# Designing a minibinder for a Telluria DUF3144 protein

The starting design is a 72-residue minibinder with three helices, set against a DUF3144 domain-containing protein from the Telluria group.

Target sequence: MSEQATQQQQNDDQKFFENIDAYIALANAHENSNKGAPQLVGASLLFAAARYNIFLVARAQGDLETYNGKKEEAKSYFMDQFSKMFDDNWNDYNQHFEQYRNQK

Starting design: MTLKERSKQEQDAALDRLSEIAEAAAGVDDELYNKVFRLKMKLYGSFHRVFIGGSEAAAREIERIYREVVLN

Co-folded model of the target and the binder:
């Protein structure tokens, strides 16, 4: 594998991490500017994630019949992946509970 | 086996192994714990690209991580 292909893979991974940080930073900004409504911000993030990813699924299918035929597969995929992400982030906060709470 | 099916099997096995490593590193080796967590994140991002878009490049990235973590 060329060195250029390896650098491209590292660049893509870095963009992925940067995007996650940017979304969290935006959520924090909304909480600050909206006078501390964290539950509203959290709910907005959940709905936005669902909406955007359904947009991606729909675009990949090409027509309504194929889209409707993919519902159970797509739902299973997203629920399974989110469940894994939930557990990983729950355990991470558990391991760093005092550290994360003490960060200002 | 389809691209999605193979990548899912590799992702799941790699995530299971990485979770074992993370549990052993937690509270003992922060550098290793953080590296493992980032590898899991890469797997999540890559499999999304495979599932939604059929990305062969993302599938190769999943296979690369799988070989490093599970087979080595």
């Amino acid at each position: 594998m060329s060195e250029q292909a390896t650098q491209q893979q590292q660049n893509d991974d870095q963009k992925f991490f940067e995007n996650i940080d940017a979304y969290i930073a935006l959520a924090n900004a909304h909480e600050n500017s909206n006078k501390g409504a964290p539950q509203l911000v959290g709910a907005s993030l959940l709905f936005a994630a669902a909406r955007y990813n359904i947009f991606l699924v729909a675009r990949a299918q090409g027509d309504l019949e194929t889209y409707n035929g993919k519902k159970e597969e797509a739902k299973s995929y997203f629920m399974d992946q989110f469940s894994k992400m939930f557990d990983d982030n729950w355990n991470d906060y558990n391991q760093h509970f005092e550290q994360y709470r003490n960060q200002k | 086996m389809t691209l999605k099916e193979r990548s899912k099997q590799e992702q799941d096995a790699a995530l299971d192994r990485l979770s074992e490593i993370a549990e052993a590193a937690a509270g003992v080796d922060d550098e290793l714990y953080n590296k493992v967590f980032r590898l899991k994140m890469k797997l999540y991002g890559s499999f999304h690209r495979v599932f939604i878009g059929g990305s062969e490049a993302a599938a190769r990235e999943i296979e690369r991580i799988y070989r490093e973590v599970v087979l080595n």

The binder's second helix makes most of the contacts, laying aromatic side chains along the target's helices. Its first helix adds salt bridges to the target's Glu73, Asp80 and Lys84.

All structures here are modeled, and every verdict on binding is computed, not measured. Each variant mutates the binder and is compared with the best design so far.

## 1. What does methionine in place of Phe51 do?

Prediction: The mutation is computed to be unfavorable. In the second helix, Phe51 lies against the target's Glu73, Ala74 and Tyr77, while methionine reaches only Tyr77. A flat ring probably covers this patch better than a flexible chain.

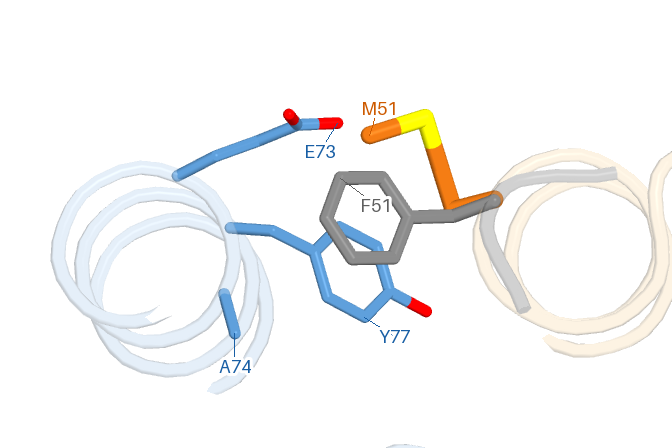
Methionine replaces Phe51 near the target's Glu73, Ala74 and Tyr77, with the old side chain gray, the new one orange and target residues blue. Each close-up shows one of several predicted models, with close polar atoms joined by dashes; the text counts only contacts that most of the models share.

## 2. What about alanine in place of Lys42 and aspartate in place of Ile52?

Prediction: The variant falls far behind, with no reliable modeled placement on the target. Both positions are in the second helix, where Lys42 pairs with the target's Asp13 and Ile52 rests on its Leu56. Removing a salt bridge and putting a charge beside leucine could each contribute.

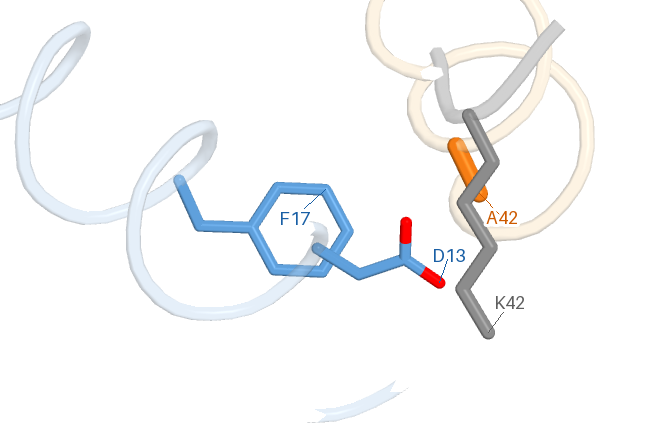
Alanine replaces Lys42, shown with the target's Asp13 and Phe17.

## 3. How do aspartate in place of Tyr44 and valine in place of Phe51 fare?

Prediction: They are predicted to diminish binding sharply, and the binder's position becomes uncertain. Tyr44, midway along the second helix, packs against the target's Lys84 and Met85 and hydrogen-bonds to its Asp88. Aspartate may repel Asp88, and valine probably cannot cover what Phe51 does.

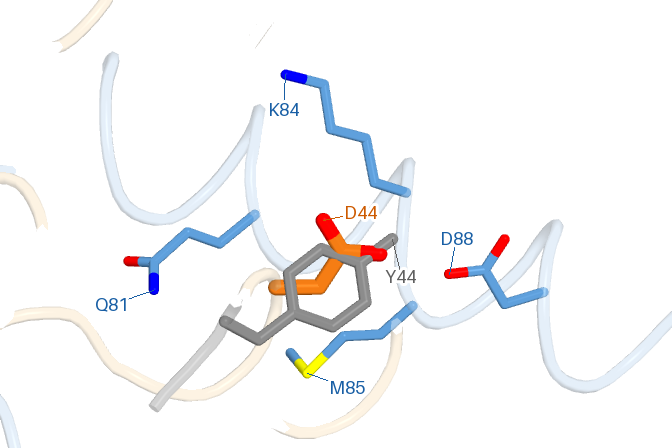
Aspartate replaces Tyr44 beside the target's Gln81, Lys84, Met85 and Asp88.

## 4. What happens with tryptophan in place of His48?

Prediction: Computed binding is about unchanged, so the starting design stays. His48, in the second helix, hydrogen-bonds to the target's Asn53 and Tyr77. Tryptophan keeps the Asn53 bond, loses the other and adds packing against the target's Asn53 and Gln81. The extra surface may offset the missing bond.

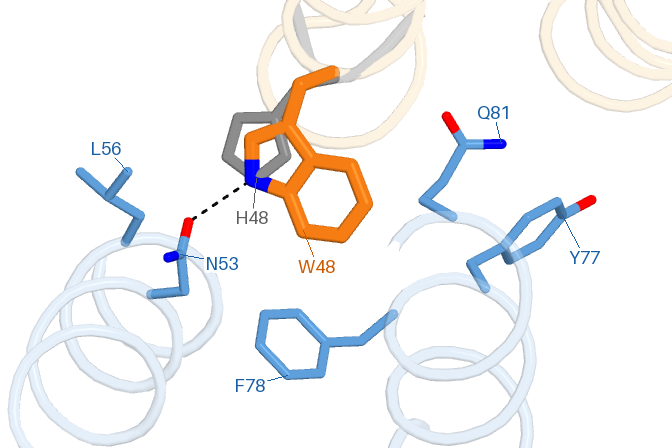
Tryptophan replaces His48 among the target's Asn53, Leu56, Tyr77, Phe78 and Gln81.

## 5. And tryptophan in place of Tyr33?

Prediction: This mutation is predicted to boost binding and is carried forward. Early in the second helix, Tyr33 hydrogen-bonds to the target's Asp92 and leans on its His96. Tryptophan keeps that bond and spreads across the target's Asn91, Asp92 and Gln95, apparently suiting this polar surface with a broad ring that also donates a hydrogen bond. Nearby, the binder's Gly27 backbone and Asp30 gain bonds to the target's Gln95 and His96, respectively.

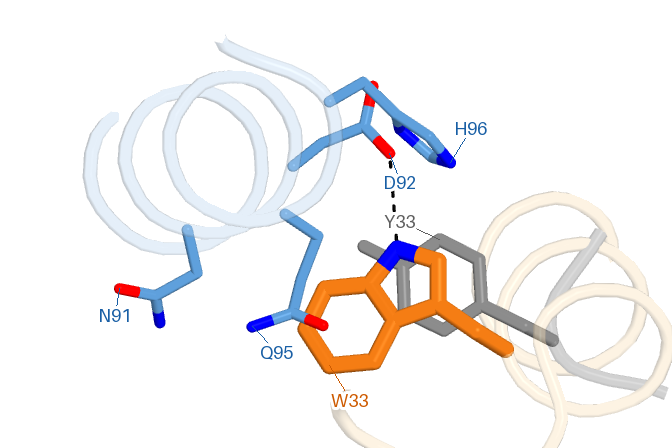
Tryptophan replaces Tyr33 near the target's Asn91, Asp92, Gln95 and His96.

## 6. What follows from leucine in place of Ala26 and glutamate in place of Asp30?

Prediction: The pair is computed to be strongly unfavorable. Leucine, in the loop before the second helix, packs against the target's Gln95, which alanine only grazes. Glutamate keeps the bond to the target's His96 and adds one to Gln95. These richer contacts do not explain the decline.

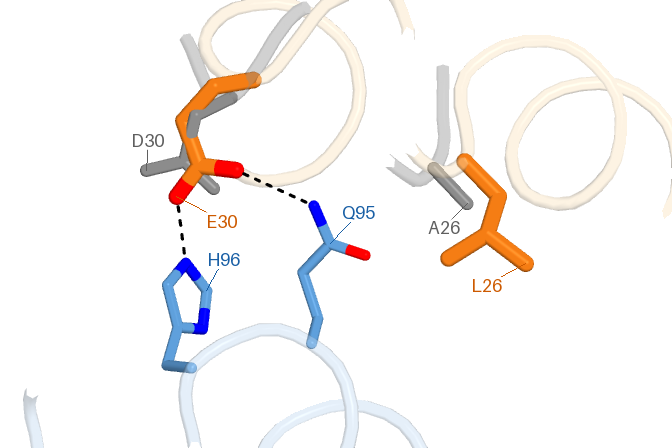
Leucine replaces Ala26 and glutamate replaces Asp30, beside the target's Gln95 and His96.

## 7. What of glutamine in place of Phe37, leucine in place of Met41 and glutamine in place of Arg64?

Prediction: This variant comes out far behind. Phe37, in the second helix, covers the target's Asp88, Asn89 and Asp92, whereas glutamine holds no lasting contact. Leu41 adds the target's Phe16 to the existing Phe17 contact, and third-helix Gln64 just brushes its Gln9. The missing ring is a plausible cause, though not isolated.

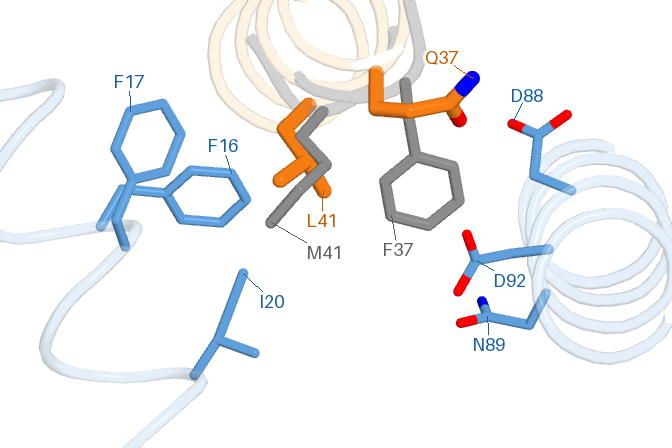
Leucine replaces Met41 and glutamine replaces Phe37, with the target's Phe16, Phe17, Asp88, Asn89 and Asp92.

## 8. How do serine in place of Asp12, phenylalanine in place of Arg38 and arginine in place of Glu61 fare?

Prediction: Modeled binding drops steeply, and the binder shifts. The mutations fall one in each helix. The binder's Asp12 had a salt bridge to the target's Lys84, Arg38 skimmed the target's Phe17, and Glu61 lay against its Gln9. No replacement keeps a stable contact, and their effects cannot be separated.

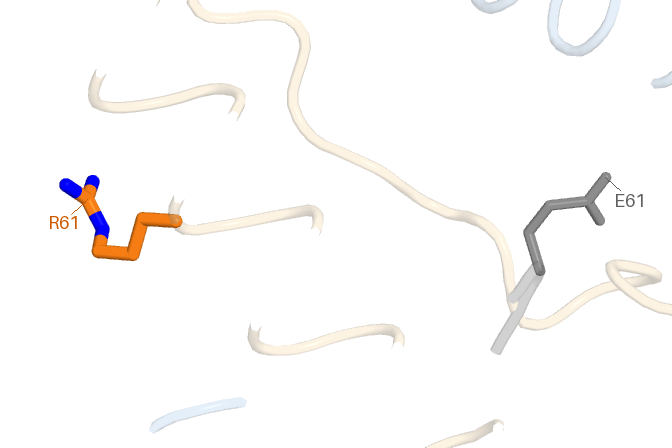
Arginine replaces Glu61, with the old binder laid onto the new pose and no target residue close enough to draw.

## 9. What do phenylalanine in place of Gln11, tyrosine in place of Trp33 and lysine in place of Arg49 do?

Prediction: Together they are predicted to diminish binding. First-helix Phe11 gains packing against the target's Gln81 and Lys84. Second-helix Lys49 keeps a salt bridge to the target's Asp12 but loses arginine's bond to its Gln9. Restoring tyrosine gives up the target's Asn91 and Gln95, and the bonds from the binder's Gly27 and Asp30 vanish, consistent with tryptophan's earlier advantage.

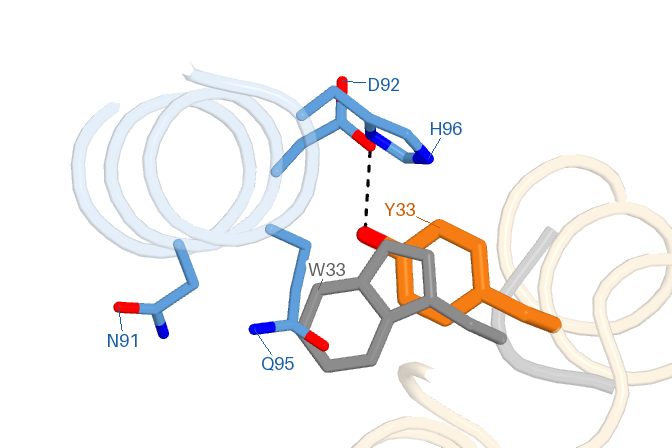
Tyrosine replaces Trp33 near the target's Asn91, Asp92, Gln95 and His96.

## 10. What about methionine in place of Leu15 and phenylalanine in place of Tyr44?

Prediction: The variant comes out behind. First-helix Leu15 rests on the target's Lys84, while methionine merely grazes its Asp88. Phenylalanine retains ring packing but lacks the hydroxyl, losing hydrogen bonds to the target's Asp88 and Lys84 backbone. Either loss may matter.

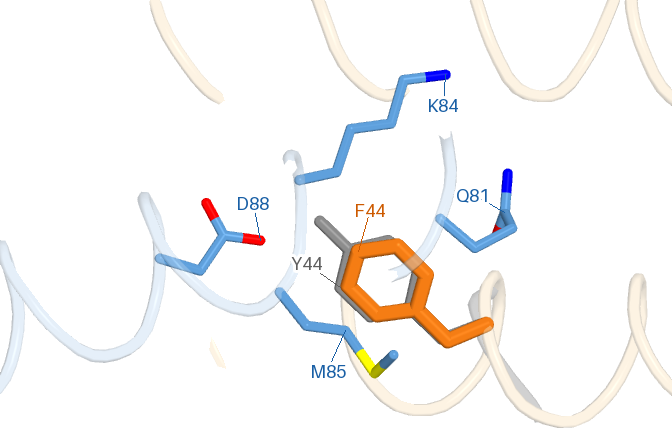
Phenylalanine replaces Tyr44 beside the target's Gln81, Lys84, Met85 and Asp88.

## 11. What happens with aspartate in place of Phe37 and asparagine in place of Arg64?

Prediction: These mutations are computed to be highly unfavorable. Neither residue at position 64 holds a contact, which points toward position 37. There, aspartate abandons the ring's packing and brings a negative charge near the target's Asp88 and Asp92.

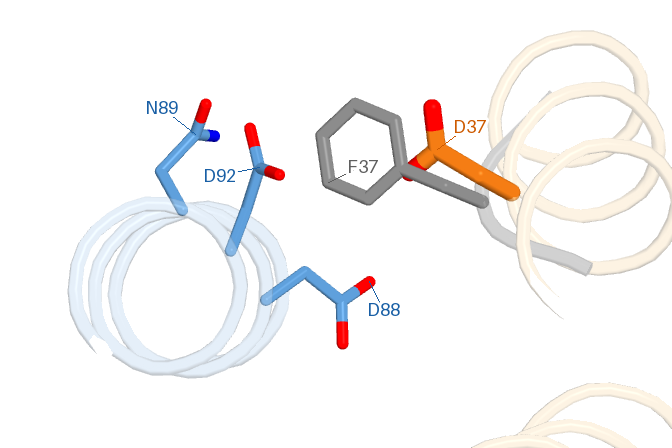
Aspartate replaces Phe37, shown with the target's Asp88, Asn89 and Asp92.

## 12. And tyrosine in place of Gly45 with methionine in place of Arg49?

Prediction: The pair comes out ahead and becomes the best design so far. In the second helix, Gly45 scarcely reaches the target's Phe16. Tyrosine packs against the target's Phe16 and Asp13 and hydrogen-bonds to Asp13's side chain and backbone. Methionine gives up arginine's links to the target's Gln9 and Asp12. Filling the space beside glycine may outweigh that loss, though neither mutation is tested alone.

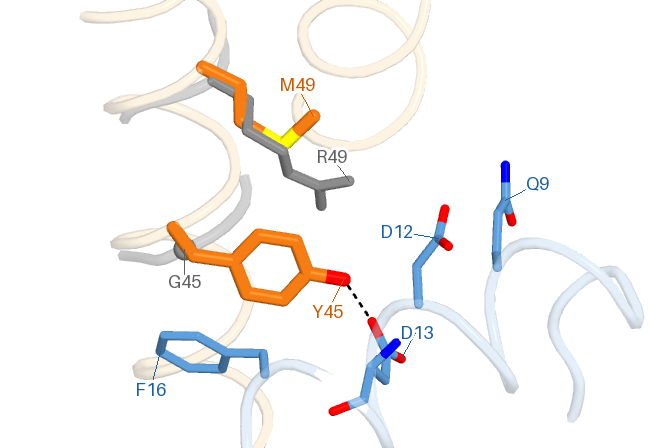
Tyrosine replaces Gly45 and methionine replaces Arg49, near the target's Gln9, Asp12, Asp13 and Phe16.

## 13. What follows from asparagine in place of Phe37 and proline in place of Glu68?

Prediction: They are predicted to diminish binding greatly. Asparagine loses the packing on the target's Asp88, Asn89 and Asp92; being neutral, it suggests that charge alone does not explain the trouble here. Proline drops glutamate's contacts with the target's Met1 and Ser2 and may distort the third helix.

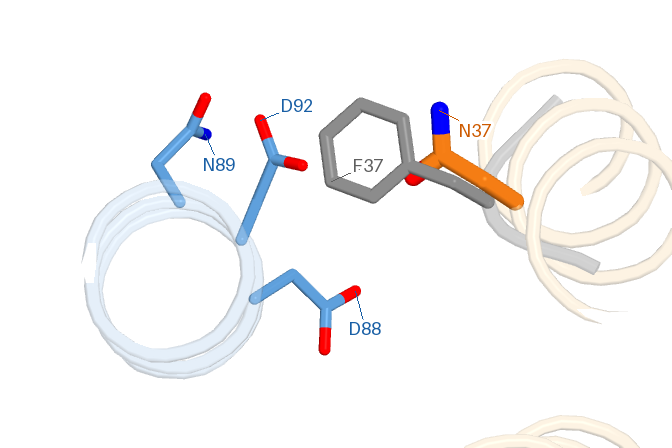
Asparagine replaces Phe37 beside the target's Asp88, Asn89 and Asp92.

## 14. How do asparagine in place of Leu32 and threonine in place of Trp33 fare?

Prediction: The variant trails by a wide margin. Position 32, in the second helix, has no stable target contact either way. Threonine only brushes the target's Gln95, and the bonds from the binder's Gly27 and Asp30 disappear. It seems too small to stand in for tryptophan.

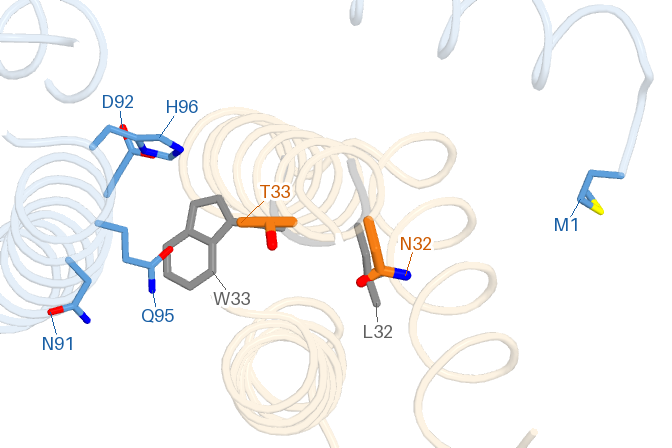
Threonine replaces Trp33 and asparagine replaces Leu32, with the target's Asn91, Asp92, Gln95 and His96.

## 15. What of arginine in place of Lys4, arginine in place of Lys35 and phenylalanine in place of Glu68?

Prediction: The set is computed to be very unfavorable. First-helix Arg4 preserves the salt bridge to the target's Glu73, and second-helix position 35 stays out of contact. Phe68 loses the target's Met1 and Ser2, while the binder's Tyr45 loses its bonds to the target's Asp13. The contacts do not clearly explain so large a drop.

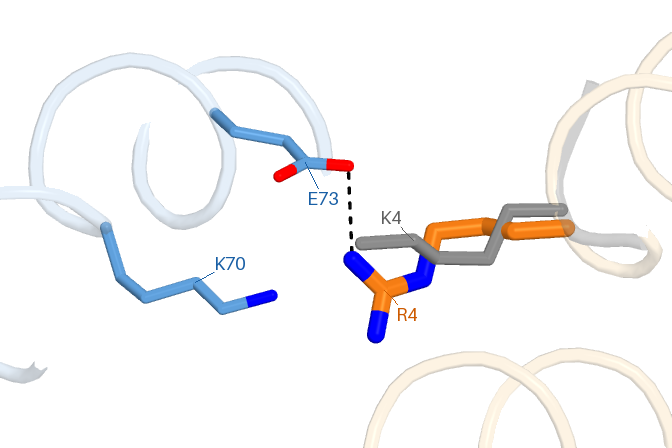
Arginine replaces Lys4 near the target's Lys70 and Glu73.

## 16. What do leucine in place of Asp12, phenylalanine in place of Met41 and tyrosine in place of Phe47 do?

Prediction: Computed binding falls markedly. In the second helix, Phe41 still meets the target's Phe16 and Phe17, and Tyr47 still meets its Tyr77. Leu12 forfeits the salt bridge to the target's Lys84, and the binder's Lys8 loses its bridge to the target's Asp80. Weaker charge pairing or crowding by the bulkier side chains could be responsible.

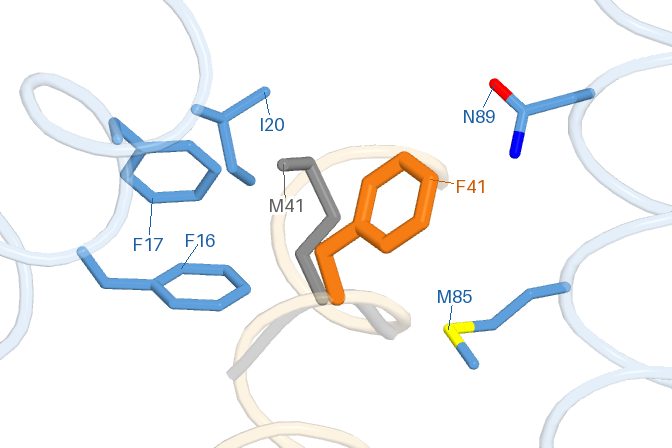
Phenylalanine replaces Met41 among the target's Phe16, Phe17, Ile20, Met85 and Asn89.

## 17. What about glutamate in place of Asp12, leucine in place of Ser46 and leucine in place of Phe47?

Prediction: This combination is predicted to boost binding and is kept. Glu12 only grazes the target's Lys84, so that salt bridge appears dispensable. In the second helix, Leu46 lightly touches the target's Gln9 and Leu47 maintains packing on its Tyr77. The binder's His48 backbone gains a hydrogen bond to Tyr77, perhaps because leucine leaves more room, but no single mutation can be credited.

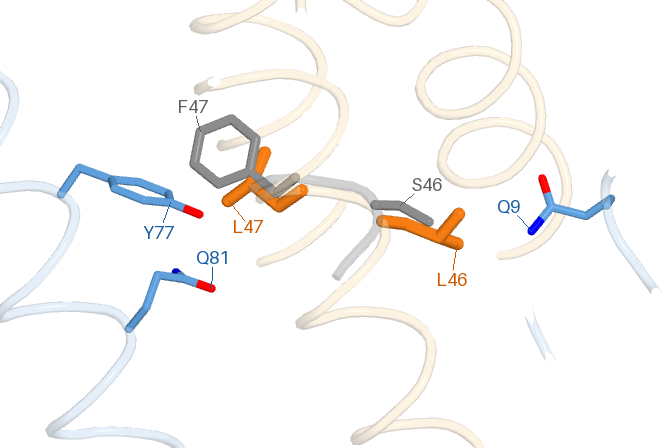
Leucines replace Phe47 and Ser46, shown with the target's Gln9, Tyr77 and Gln81.

## What does this target want from a binder?

The best design overall is variant 17, which carries Glu12, Trp33, Tyr45, Leu46, Leu47 and Met49. It comes out far ahead of the start in the prediction, with a confidently modeled interface.

Final design: MTLKERSKQEQEAALDRLSEIAEAAAGVDDELWNKVFRLKMKLYYLLHMVFIGGSEAAAREIERIYREVVLN

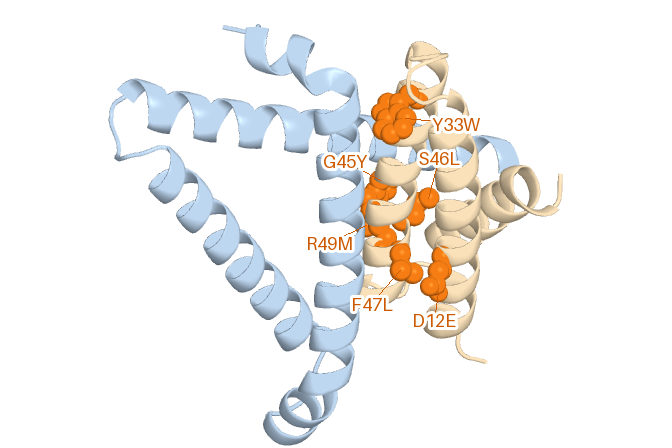
The final complex, with the target pale blue, the binder pale orange and side chains that differ from the start as orange spheres.

The predictions favor a second helix lined with rings. The clearest preferences, from single mutations, are tryptophan at binder position 33, against the target's Asn91, Asp92 and Gln95, and phenylalanine at 51, against its Glu73 and Tyr77. Position 48 accepts histidine or tryptophan, both bonding to the target's Asn53.

Combined mutations suggest keeping Phe37 over the target's Asp88 and Asp92, Tyr44 bonded to its Asp88, and Tyr45 between its Asp13 and Phe16. The binder's Met41, Leu47 and Ile52 supply nonpolar packing, while its lysines at 4, 8, 40 and 42 pair with the target's acidic residues.

The predictions argue against small or polar replacements for the rings at binder positions 33 and 37, and against variants that put aspartate at 37, 44 or 52. Extra contacts alone do not ensure better modeled binding.